# Reshaping a nanobody interface on a Halobacillus histidine kinase

The target was a histidine kinase from Halobacillus, possibly a single domain of it. The site was a face of β-strands and adjoining loops, with leucine and tryptophan side chains among charged ones.

Target sequence: MKETMKTPAGEIIHMYETMLHDLSYDLHERYSHLLTGLLHQLEQEGGSSKSALLLTHIIDDMRSKSNESTPLSLAERGAIPAIKQFSKEIENRFGVTVRLLTERGTFYMDSRILFRMVQQTILLIVEKADTNAIDIHIKEESVSFQFLSPHEQMDVDEKGFLRFIQKRTGMELKIESRSGQWFWIYLKKRGYEGDFHRDR

Starting nanobody: QVQLVEYGGGSVQAGGYLRLSCVASGSDLDINPFGWYRQAPGKERELVASILRFGSTLYADSVKGRFTISRDNAKNTVYLQMNSLKPEDTAVYYCAAVRPEEEVKEYWGQGTQVTVSS

Computed backbone of the complex, before any changes:
């Protein structure tokens, strides 16, 4: 019986996504539940309330870290629930509100690619923009990010992560700003005319 | 397609207040953001305040704490409450709107004069 082979780059990305999922599962399900069992045992044995409180904080922190890395809903329910869970952790940690607008239909690429694309773009914006809110619009063939920044000029993609995603996925990428210190990041499925023309 | 009309300009003494409004009309009014800009004689146009659809705001440093931008999405209207006005705030104030689709489209009002006397 012959297995279908993927490209070497595709195999590496899949391997990292599997490792991240397994780590998230262990943090959320295995270690968190083991520590909860220990907390229960400490309470039954009349243990220090200070130790029980510390253990409760450790359990809560582990669950939060799991959701920041790879929400478990990504594997079970797809990208949109995972983006919502991740966005909640971003709001809690950085005070940046993520507002997500979706439309009917499913994004045309794999849910894991969509999630990582959105996750990494949010992190880039949080790092560079000194913003308090990000408006995200996900359609079947496009994703857009809008935000306001006190910085009149910035290279939000300084390290080239969005350019790398563009090259790997074949999507069109637009990054624009206006004098209102409004920024727009737009990733779109490449159209027929875009595929054959260098001109705009 | 989108037309913007500003209201509420005028003359006021220093320390006074004014409230500007800008009404967007036309078809396809999916606007994000609205902004207020101003241009004093001999100067370049500058941002005063900007607001996203869901209420996130940005202000120029020169107006922070004195000016408040707000919007009413049901009325397609943006407001600028200007308090503690200074002679330096004298300018033509412009409303702007962005419609971000596959092509970003920018729309501007005709402007309204604000004059602050010493």
């Amino acid at each position: 019986m012959k297995e279908t082979m993927k490209t070497p780059a595709g195999e590496i990305i899949h391997m990292y996504e599997t490792m991240l999922h397994d780590l998230s599962y262990d943090l959320h399900e295995r270690y968190s539940h083991l520590l909860t069992g220990l907390l229960h045992q400490l309470e039954q044995e009349g243990g220090s309330s200070k130790s029980a409180l510390l253990l409760t904080h450790i359990i809560d922190d582990m669950r939060s870290k799991s959701n920041e890395s790879t929400p478990l809903s990504l594997a079970e329910r797809g990208a949109i629930p995972a983006i919502k869970q991740f966005s909640k952790e971003i709001e809690n940690r950085f005070g940046v509100t993520v507002r997500l607008l979706t439309e009917r239909g499913t994004f045309y690429m794999d849910s894991r690619i969509l999630f990582r694309m959105v996750q990494q773009t949010i992190l880039l914006i949080v790092e560079k923009a000194d913003t308090n809110a990000i408006d995200i619009h996900i359609k079947e063939e496009s994703v857009s990010f809008q935000f306001l920044s006190p910085h009149e000029q910035m290279d939000v993609d300084e390290k080239g992560f969005l350019r790398f995603i563009q090259k790997r996925t074949g999507m069109e990428l637009k990054i624009e700003s206006r004098s209102g210190q409004w920024f727009w990041i737009y990733l779109k499925k490449r159209g027929y005319e875009g595929d054959f023309h260098r001109d705009r | 397609q989108v037309q913007l009309v500003e209201y509420g300009g005028g003359s006021v003494q220093a320390g006074g207040y004014l409230r500007l409004s800008c009404v967007a009309s036309g078809s396809d009014l999916d606007i994000n953001p609205f902004g207020w800009y101003r241009q004093a004689p001999g100067k370049e146009r500058e941002l005063v305040a900007s607001i996203l659809r869901f209420g996130s705001t940005l202000y120029a440093d020169s107006v922070k704490g004195r000016f408040t931008i707000s919007r009413d999405n049901a009325k397609n209207t943006v407001y600028l409450q200007m308090n503690s006005l200074k002679p330096e705030d004298t300018a033509v104030y412009y409303c702007a709107a962005v419609r971000p689709e596959e092509e970003v489209k920018e729309y501007w009002g005709q402007g309204t004069q604000v004059t602050v006397s010493s």

Residues are numbered sequentially along each chain, without an antibody numbering scheme. All structures and effects on binding described here were predicted, not measured in a laboratory. Each candidate carried one replacement in the binder and was compared with the incumbent, the best design up to that point.

## The tip of CDR3

E102L replaced binder Glu102, which formed a salt bridge with target Lys188 and a backbone hydrogen bond to target Lys174. The calculation disfavored it. Leucine kept the backbone bond and met target Leu187, but the pose shifted, and the binder's Pro33 left target Trp182. Losing the charge pair may have loosened the loop's anchorage.

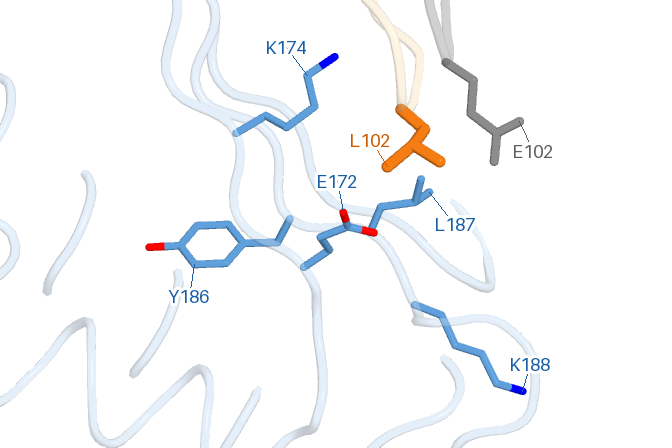
E102L near target Lys174, Leu187 and Lys188, with the old side chain gray, the new one orange and target residues blue. Each close-up shows one of several predicted models, with close polar atoms joined by dashes; the text follows the consensus of the predictions, so the two can differ.

## CDR2 and CDR3 across the strands

L52K put a positive charge in place of CDR2's Leu52, which lay against target Asp135 and Leu148. It was predicted to impair binding severely, and no reliable complex emerged. Although lysine could in principle pair with Asp135, a charge beside Leu148 may have been costly to shield from water.

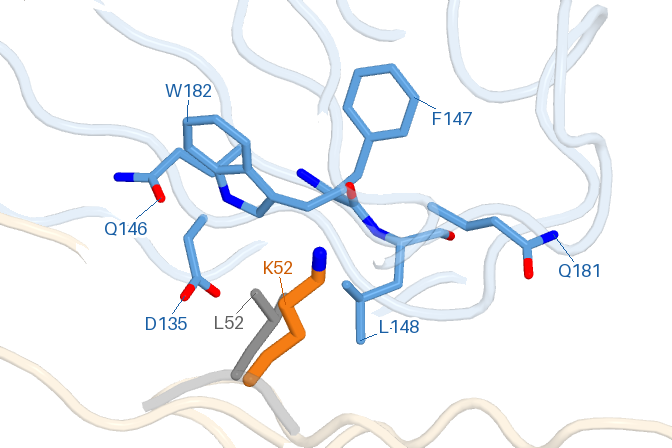
L52K overlaid on the incumbent's pose, near target Asp135 and Leu148.

L52Y offered the same two target residues an aromatic ring. The modelled interface deteriorated sharply, leaving the binder's placement uncertain. Tyrosine is largely nonpolar, but its broad, rigid ring probably did not fit the space that leucine filled.

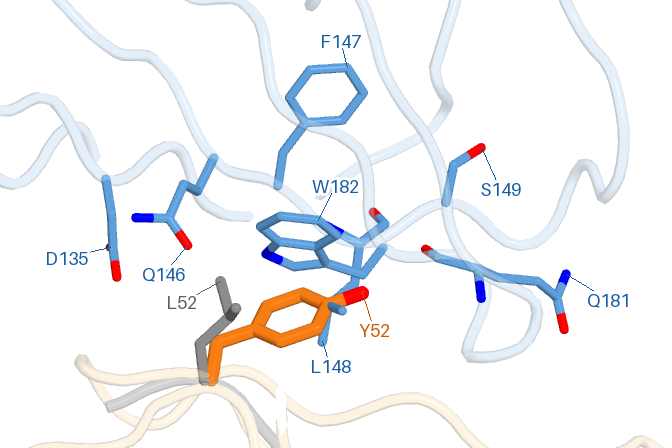
L52Y overlaid on the incumbent's pose, near target Asp135, Phe147 and Leu148.

V104Y enlarged CDR3's Val104, which nestled against target Glu176, Arg178, Trp182 and Trp184. This candidate was strongly disfavored by the calculation and had no trustworthy pose. The hollow between those large side chains may have been too shallow for a ring.

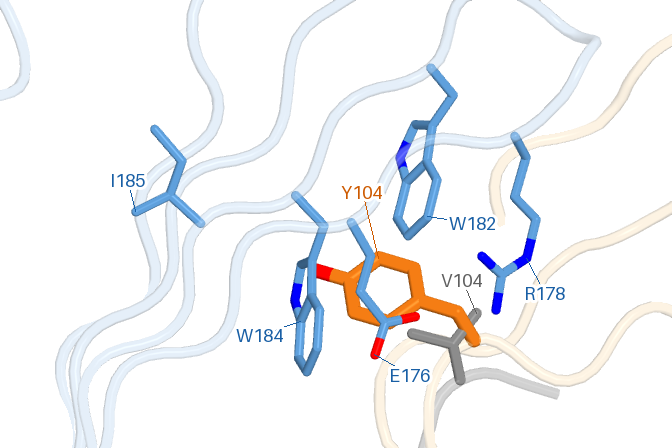
V104Y overlaid on the incumbent's pose, near target Arg178, Trp182 and Trp184.

In L58Y, the residue replaced was CDR2's Leu58, which touched target Leu148, Ser149, Pro150 and Gln181. Predicted binding was greatly impaired, and the model could not place the nanobody with confidence. Leucine bridged a strand and neighboring parts of the site, an uneven surface that a flat ring might follow poorly.

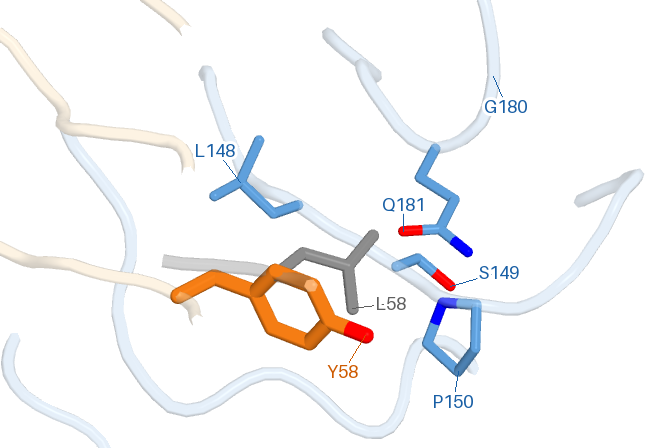
L58Y beside target Leu148, Ser149, Pro150 and Gln181.

S56M lengthened binder Ser56, whose hydrogen bond went to target Asn132. The calculation weighed heavily against it and settled on no dependable arrangement. Methionine lacks a hydroxyl and needs more room, and either difference could have mattered.

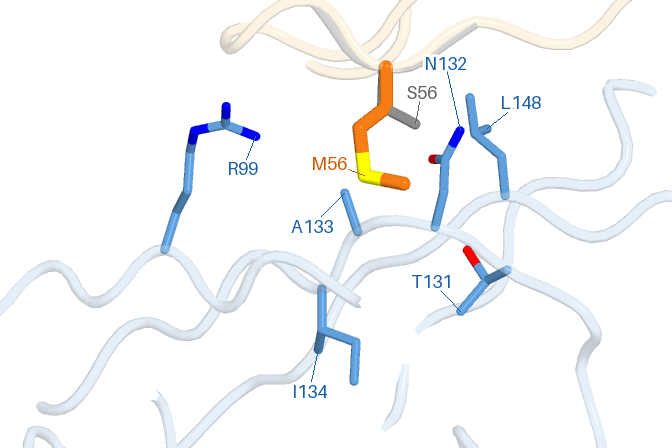
S56M overlaid on the incumbent's pose, near target Asn132, Ala133 and Leu148.

V104L added one carbon to the binder valine resting on target Glu176, Arg178, Trp182 and Trp184. The modelled interface deteriorated badly, and the docking became uncertain. Leucine is hydrophobic too, but branches farther from the backbone, so shape seemed to matter beyond hydrophobicity.

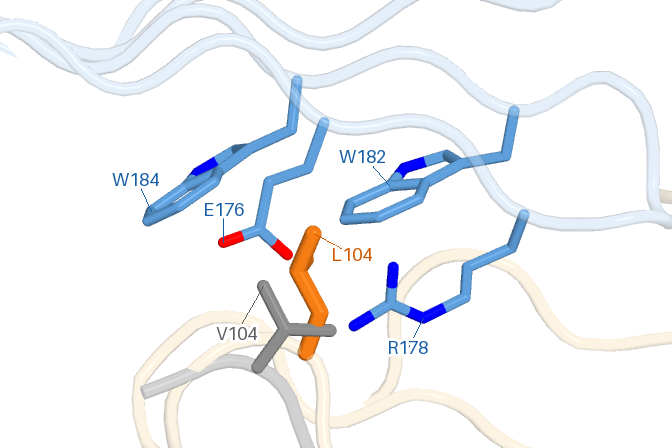
V104L overlaid on the incumbent's pose, near target Glu176, Arg178, Trp182 and Trp184.

L58R brought arginine to the binder position touching target Leu148, Ser149, Pro150 and Gln181. It was predicted to impair binding greatly, with no credible pose. That patch offered no acidic partner, and both arginine and tyrosine suggested that it suited a compact aliphatic side chain.

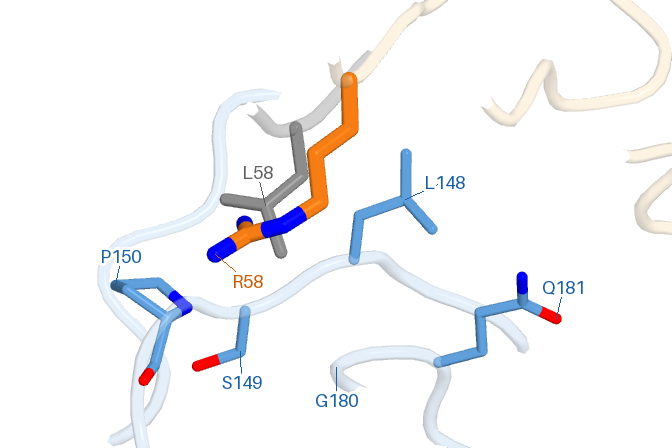
L58R beside target Leu148, Pro150 and Gln181.

I51L swapped binder Ile51, which only grazed target Leu148, for its isomer. The calculation strongly disfavored the candidate and left its orientation unresolved. So faint a contact did not explain the result; isoleucine may have supported the shape of CDR2 from within.

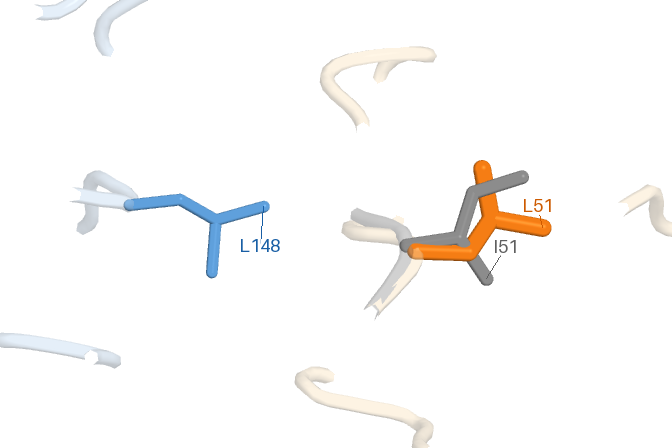
I51L overlaid on the incumbent's pose, near target Leu148.

## CDR3 by the tryptophans, CDR2 by Leu148

E101D shortened CDR3's Glu101, which brushed target Lys139 and Trp184. It was predicted to improve binding and became the incumbent. Aspartate itself only skimmed Trp184, while binder Glu106 gained a hydrogen bond to target Ser179. The benefit may have been indirect, with the shorter acid letting the loop settle differently.

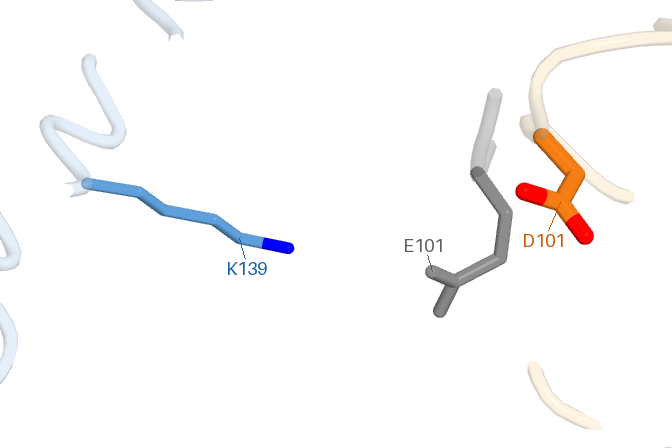
E101D beside target Lys139.

V104P was made on this new background, where binder Val104 touched target Arg178, Trp182 and Trp184. The modelled interface deteriorated. Proline retained both tryptophans and made a backbone hydrogen bond to Arg178, and binder Glu103 paired with target Lys174. However, binder Leu58 lost target Ser149 and Pro150, and binder Pro100 lost Trp182. A constrained backbone may have bought local contacts at the expense of others.

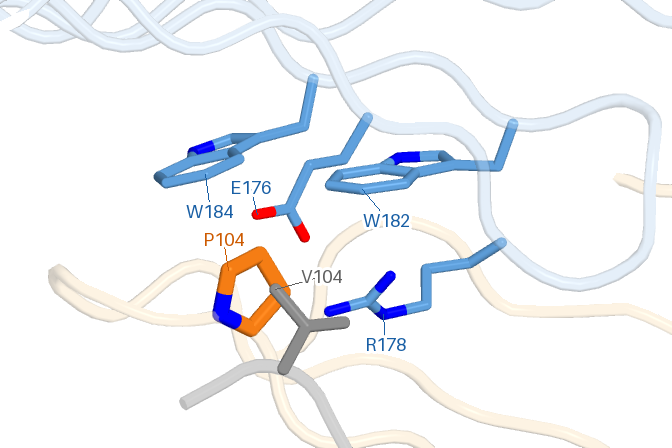
V104P beside target Arg178, Trp182 and Trp184.

L52V trimmed binder Leu52, whose main partner was now target Leu148. Predicted binding was severely impaired, and no convincing complex formed. Valine perhaps could not reach far enough. Together with lysine and tyrosine, it pointed to a need for leucine's particular length and shape.

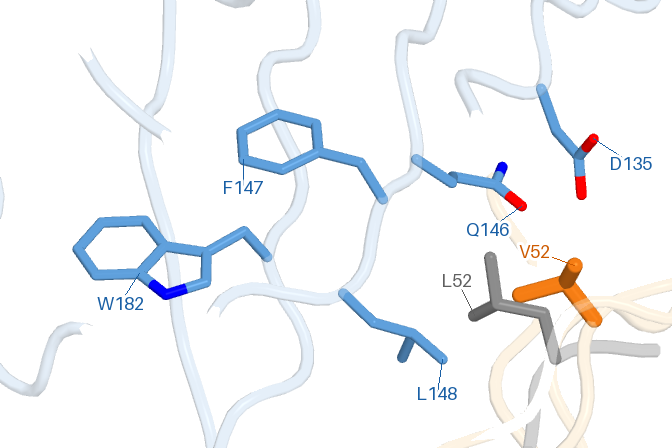
L52V beside target Asp135, Phe147 and Leu148.

S56V replaced binder Ser56, which in this incumbent made only glancing contact with target Ala133 and Leu148. The calculation disfavored it by a wide margin and gave no reliable placement. The contacts offered little explanation, though valine and methionine both put nonpolar bulk where the CDR2 turn may have needed something small and polar.

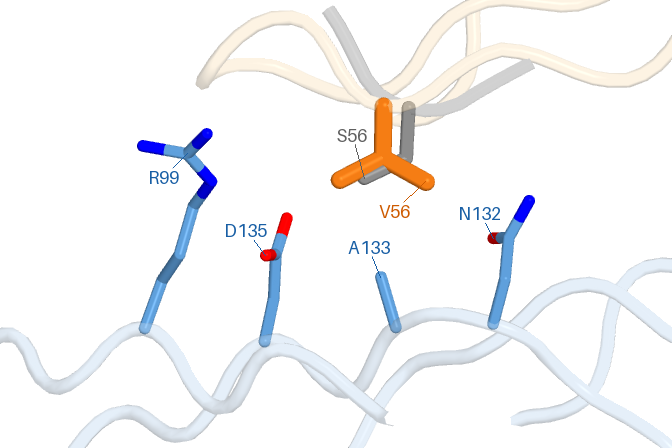
S56V beside target Asn132, Ala133 and Asp135.

P100A removed the ring of binder Pro100, which leaned on target Trp182. The modelled interface improved, and this candidate took over, carrying E101D with it. Alanine touched both Trp182 and Trp184. Binder Asp101 gained a salt bridge to target Lys139, and binder Glu106 traded its bond to target Ser179 for a salt bridge with Arg178. A less constrained backbone plausibly brought these acids within reach of their partners.

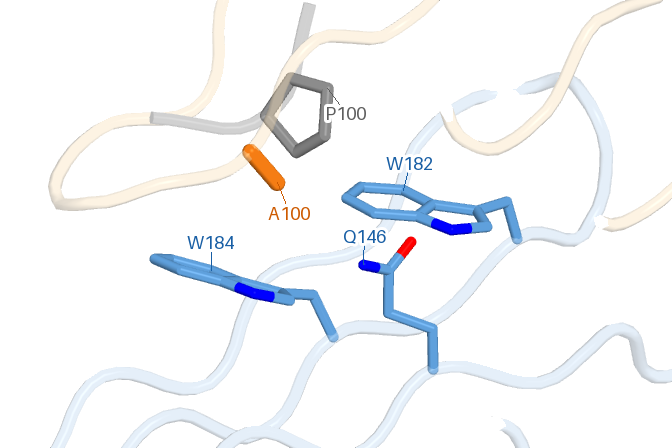
P100A beside target Gln146, Trp182 and Trp184.

V104I extended binder Val104, which again touched target Glu176, Arg178, Trp182 and Trp184. It was predicted to impair binding. Isoleucine met the same residues, so the contacts alone gave no reason. It keeps valine's branching next to the backbone, which may be why it did less harm than leucine, while its extra carbon could still have crowded the site.

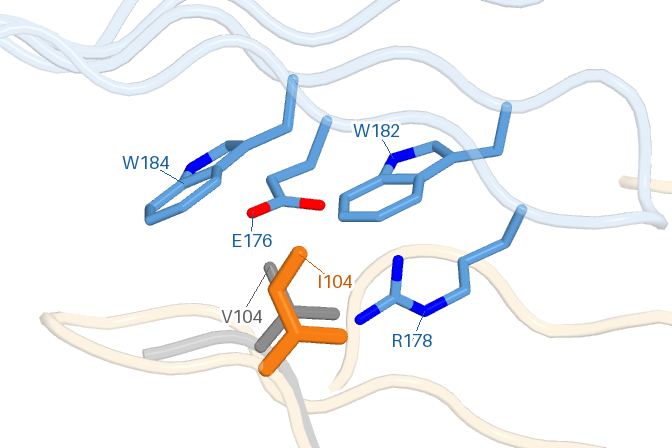
V104I beside target Glu176, Arg178, Trp182 and Trp184.

## CDR1 and the Gly180 turn

P33M put a long, flexible side chain in place of CDR1's Pro33, which rested on target Trp182. The calculation favored it, making it the incumbent with both earlier gains retained. Methionine reached target Gly180 as well as Trp182. Binder Ser50, Leu52 and Val98 gained contact with target Gly180, Phe147 and Arg178, respectively. In exchange, binder Asn32 lost a hydrogen bond to target Asp135, Val104 left target Glu176, and Glu106 lost its salt bridge. Methionine probably filled space over the glycine, which has no side chain, and seated the binder more closely on that turn.

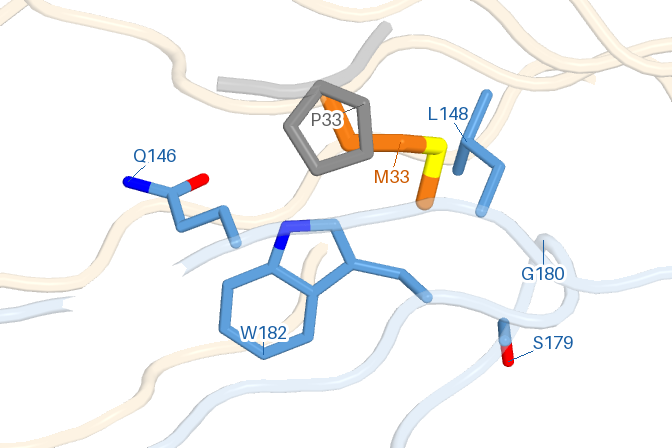
P33M beside target Leu148, Gly180 and Trp182.

## CDR3 along Lys188 and Trp184

E102V replaced binder Glu102, still salt-bridged to target Lys188 and bonded through its backbone to target Lys174. The modelled interface deteriorated. Valine preserved the backbone bond and touched target Glu193, but binder Met33 and Ser50 lost target Gly180, and binder Trp108 lost target Ser179. As with leucine, removing the acid disturbed distant contacts, suggesting that the salt bridge helped hold the whole pose.

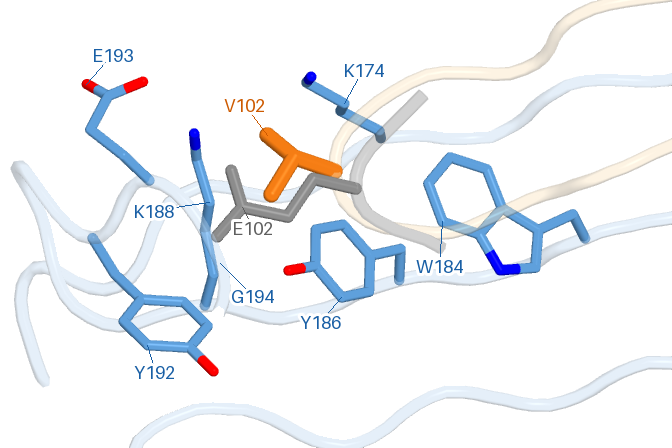
E102V beside target Lys174, Lys188 and Glu193.

V104H placed a polar ring where binder Val104 met target Arg178, Trp182 and Trp184. It was strongly disfavored by the calculation, which found no dependable binding mode. Histidine can stack with tryptophan, but here it probably exceeded a space that valine fitted better than any alternative tried.

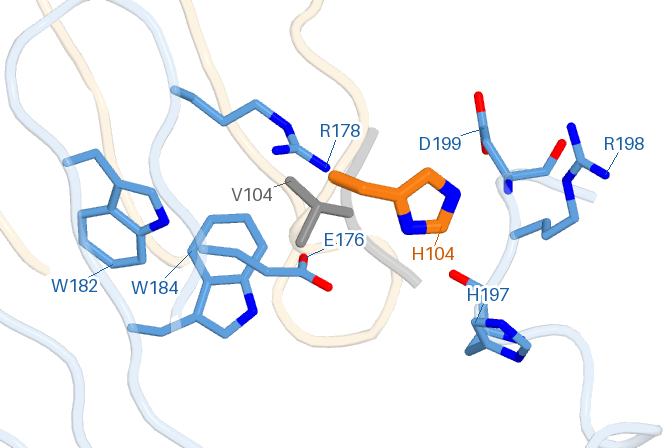
V104H overlaid on the incumbent's pose, near target Arg178, Trp182 and Trp184.

## The resulting interface

The best design combined P33M, P100A and E101D. Its predicted binding was far better than that of the starting nanobody, and its interface was modelled with confidence.

Final sequence: QVQLVEYGGGSVQAGGYLRLSCVASGSDLDINMFGWYRQAPGKERELVASILRFGSTLYADSVKGRFTISRDNAKNTVYLQMNSLKPEDTAVYYCAAVRADEEVKEYWGQGTQVTVSS

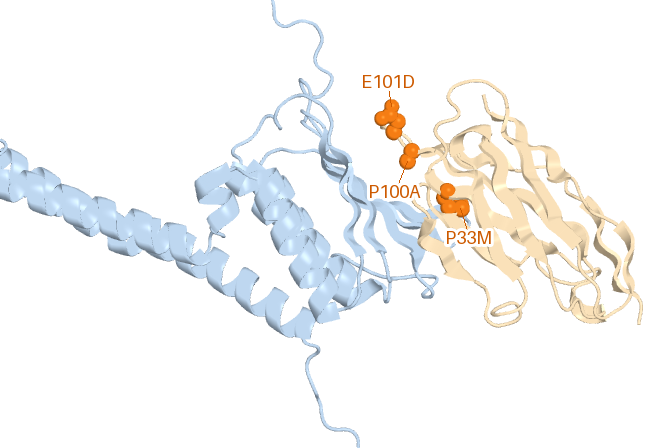
The final complex, with the target pale blue, the binder pale orange and the side chains that differ from the start as orange spheres.

## What the predictions favor at this site

The modelled interface centered on target Trp182, Trp184 and Leu148. Against the tryptophans, the predictions favored small nonpolar side chains, alanine at binder position 100 and valine at 104, with methionine at 33 stretching from Trp182 to Gly180. Around Leu148, they favored leucine at binder positions 52 and 58, with Ile51 and Ser56 kept alongside.

At the rim, the favored design answered target lysines with acids: Asp101 paired with Lys139, Glu102 with Lys188 and Glu103 with Lys174. The binder's Asn32 bonded to target Gln146, while its Tyr37, Ser50 and Glu106 bonded to the Ser179–Gly180 turn, although none of these four, nor Glu103, was varied.

The predictions argued against aromatic or positively charged residues at binder positions 52 and 58, shortening 52, nonpolar bulk at 56, a hydrophobic residue in place of Glu102, and proline or anything larger than valine at 104. Even conservative replacements in CDR2 were costly in the model, whereas the gains came from the shape and reach of CDR1 and CDR3.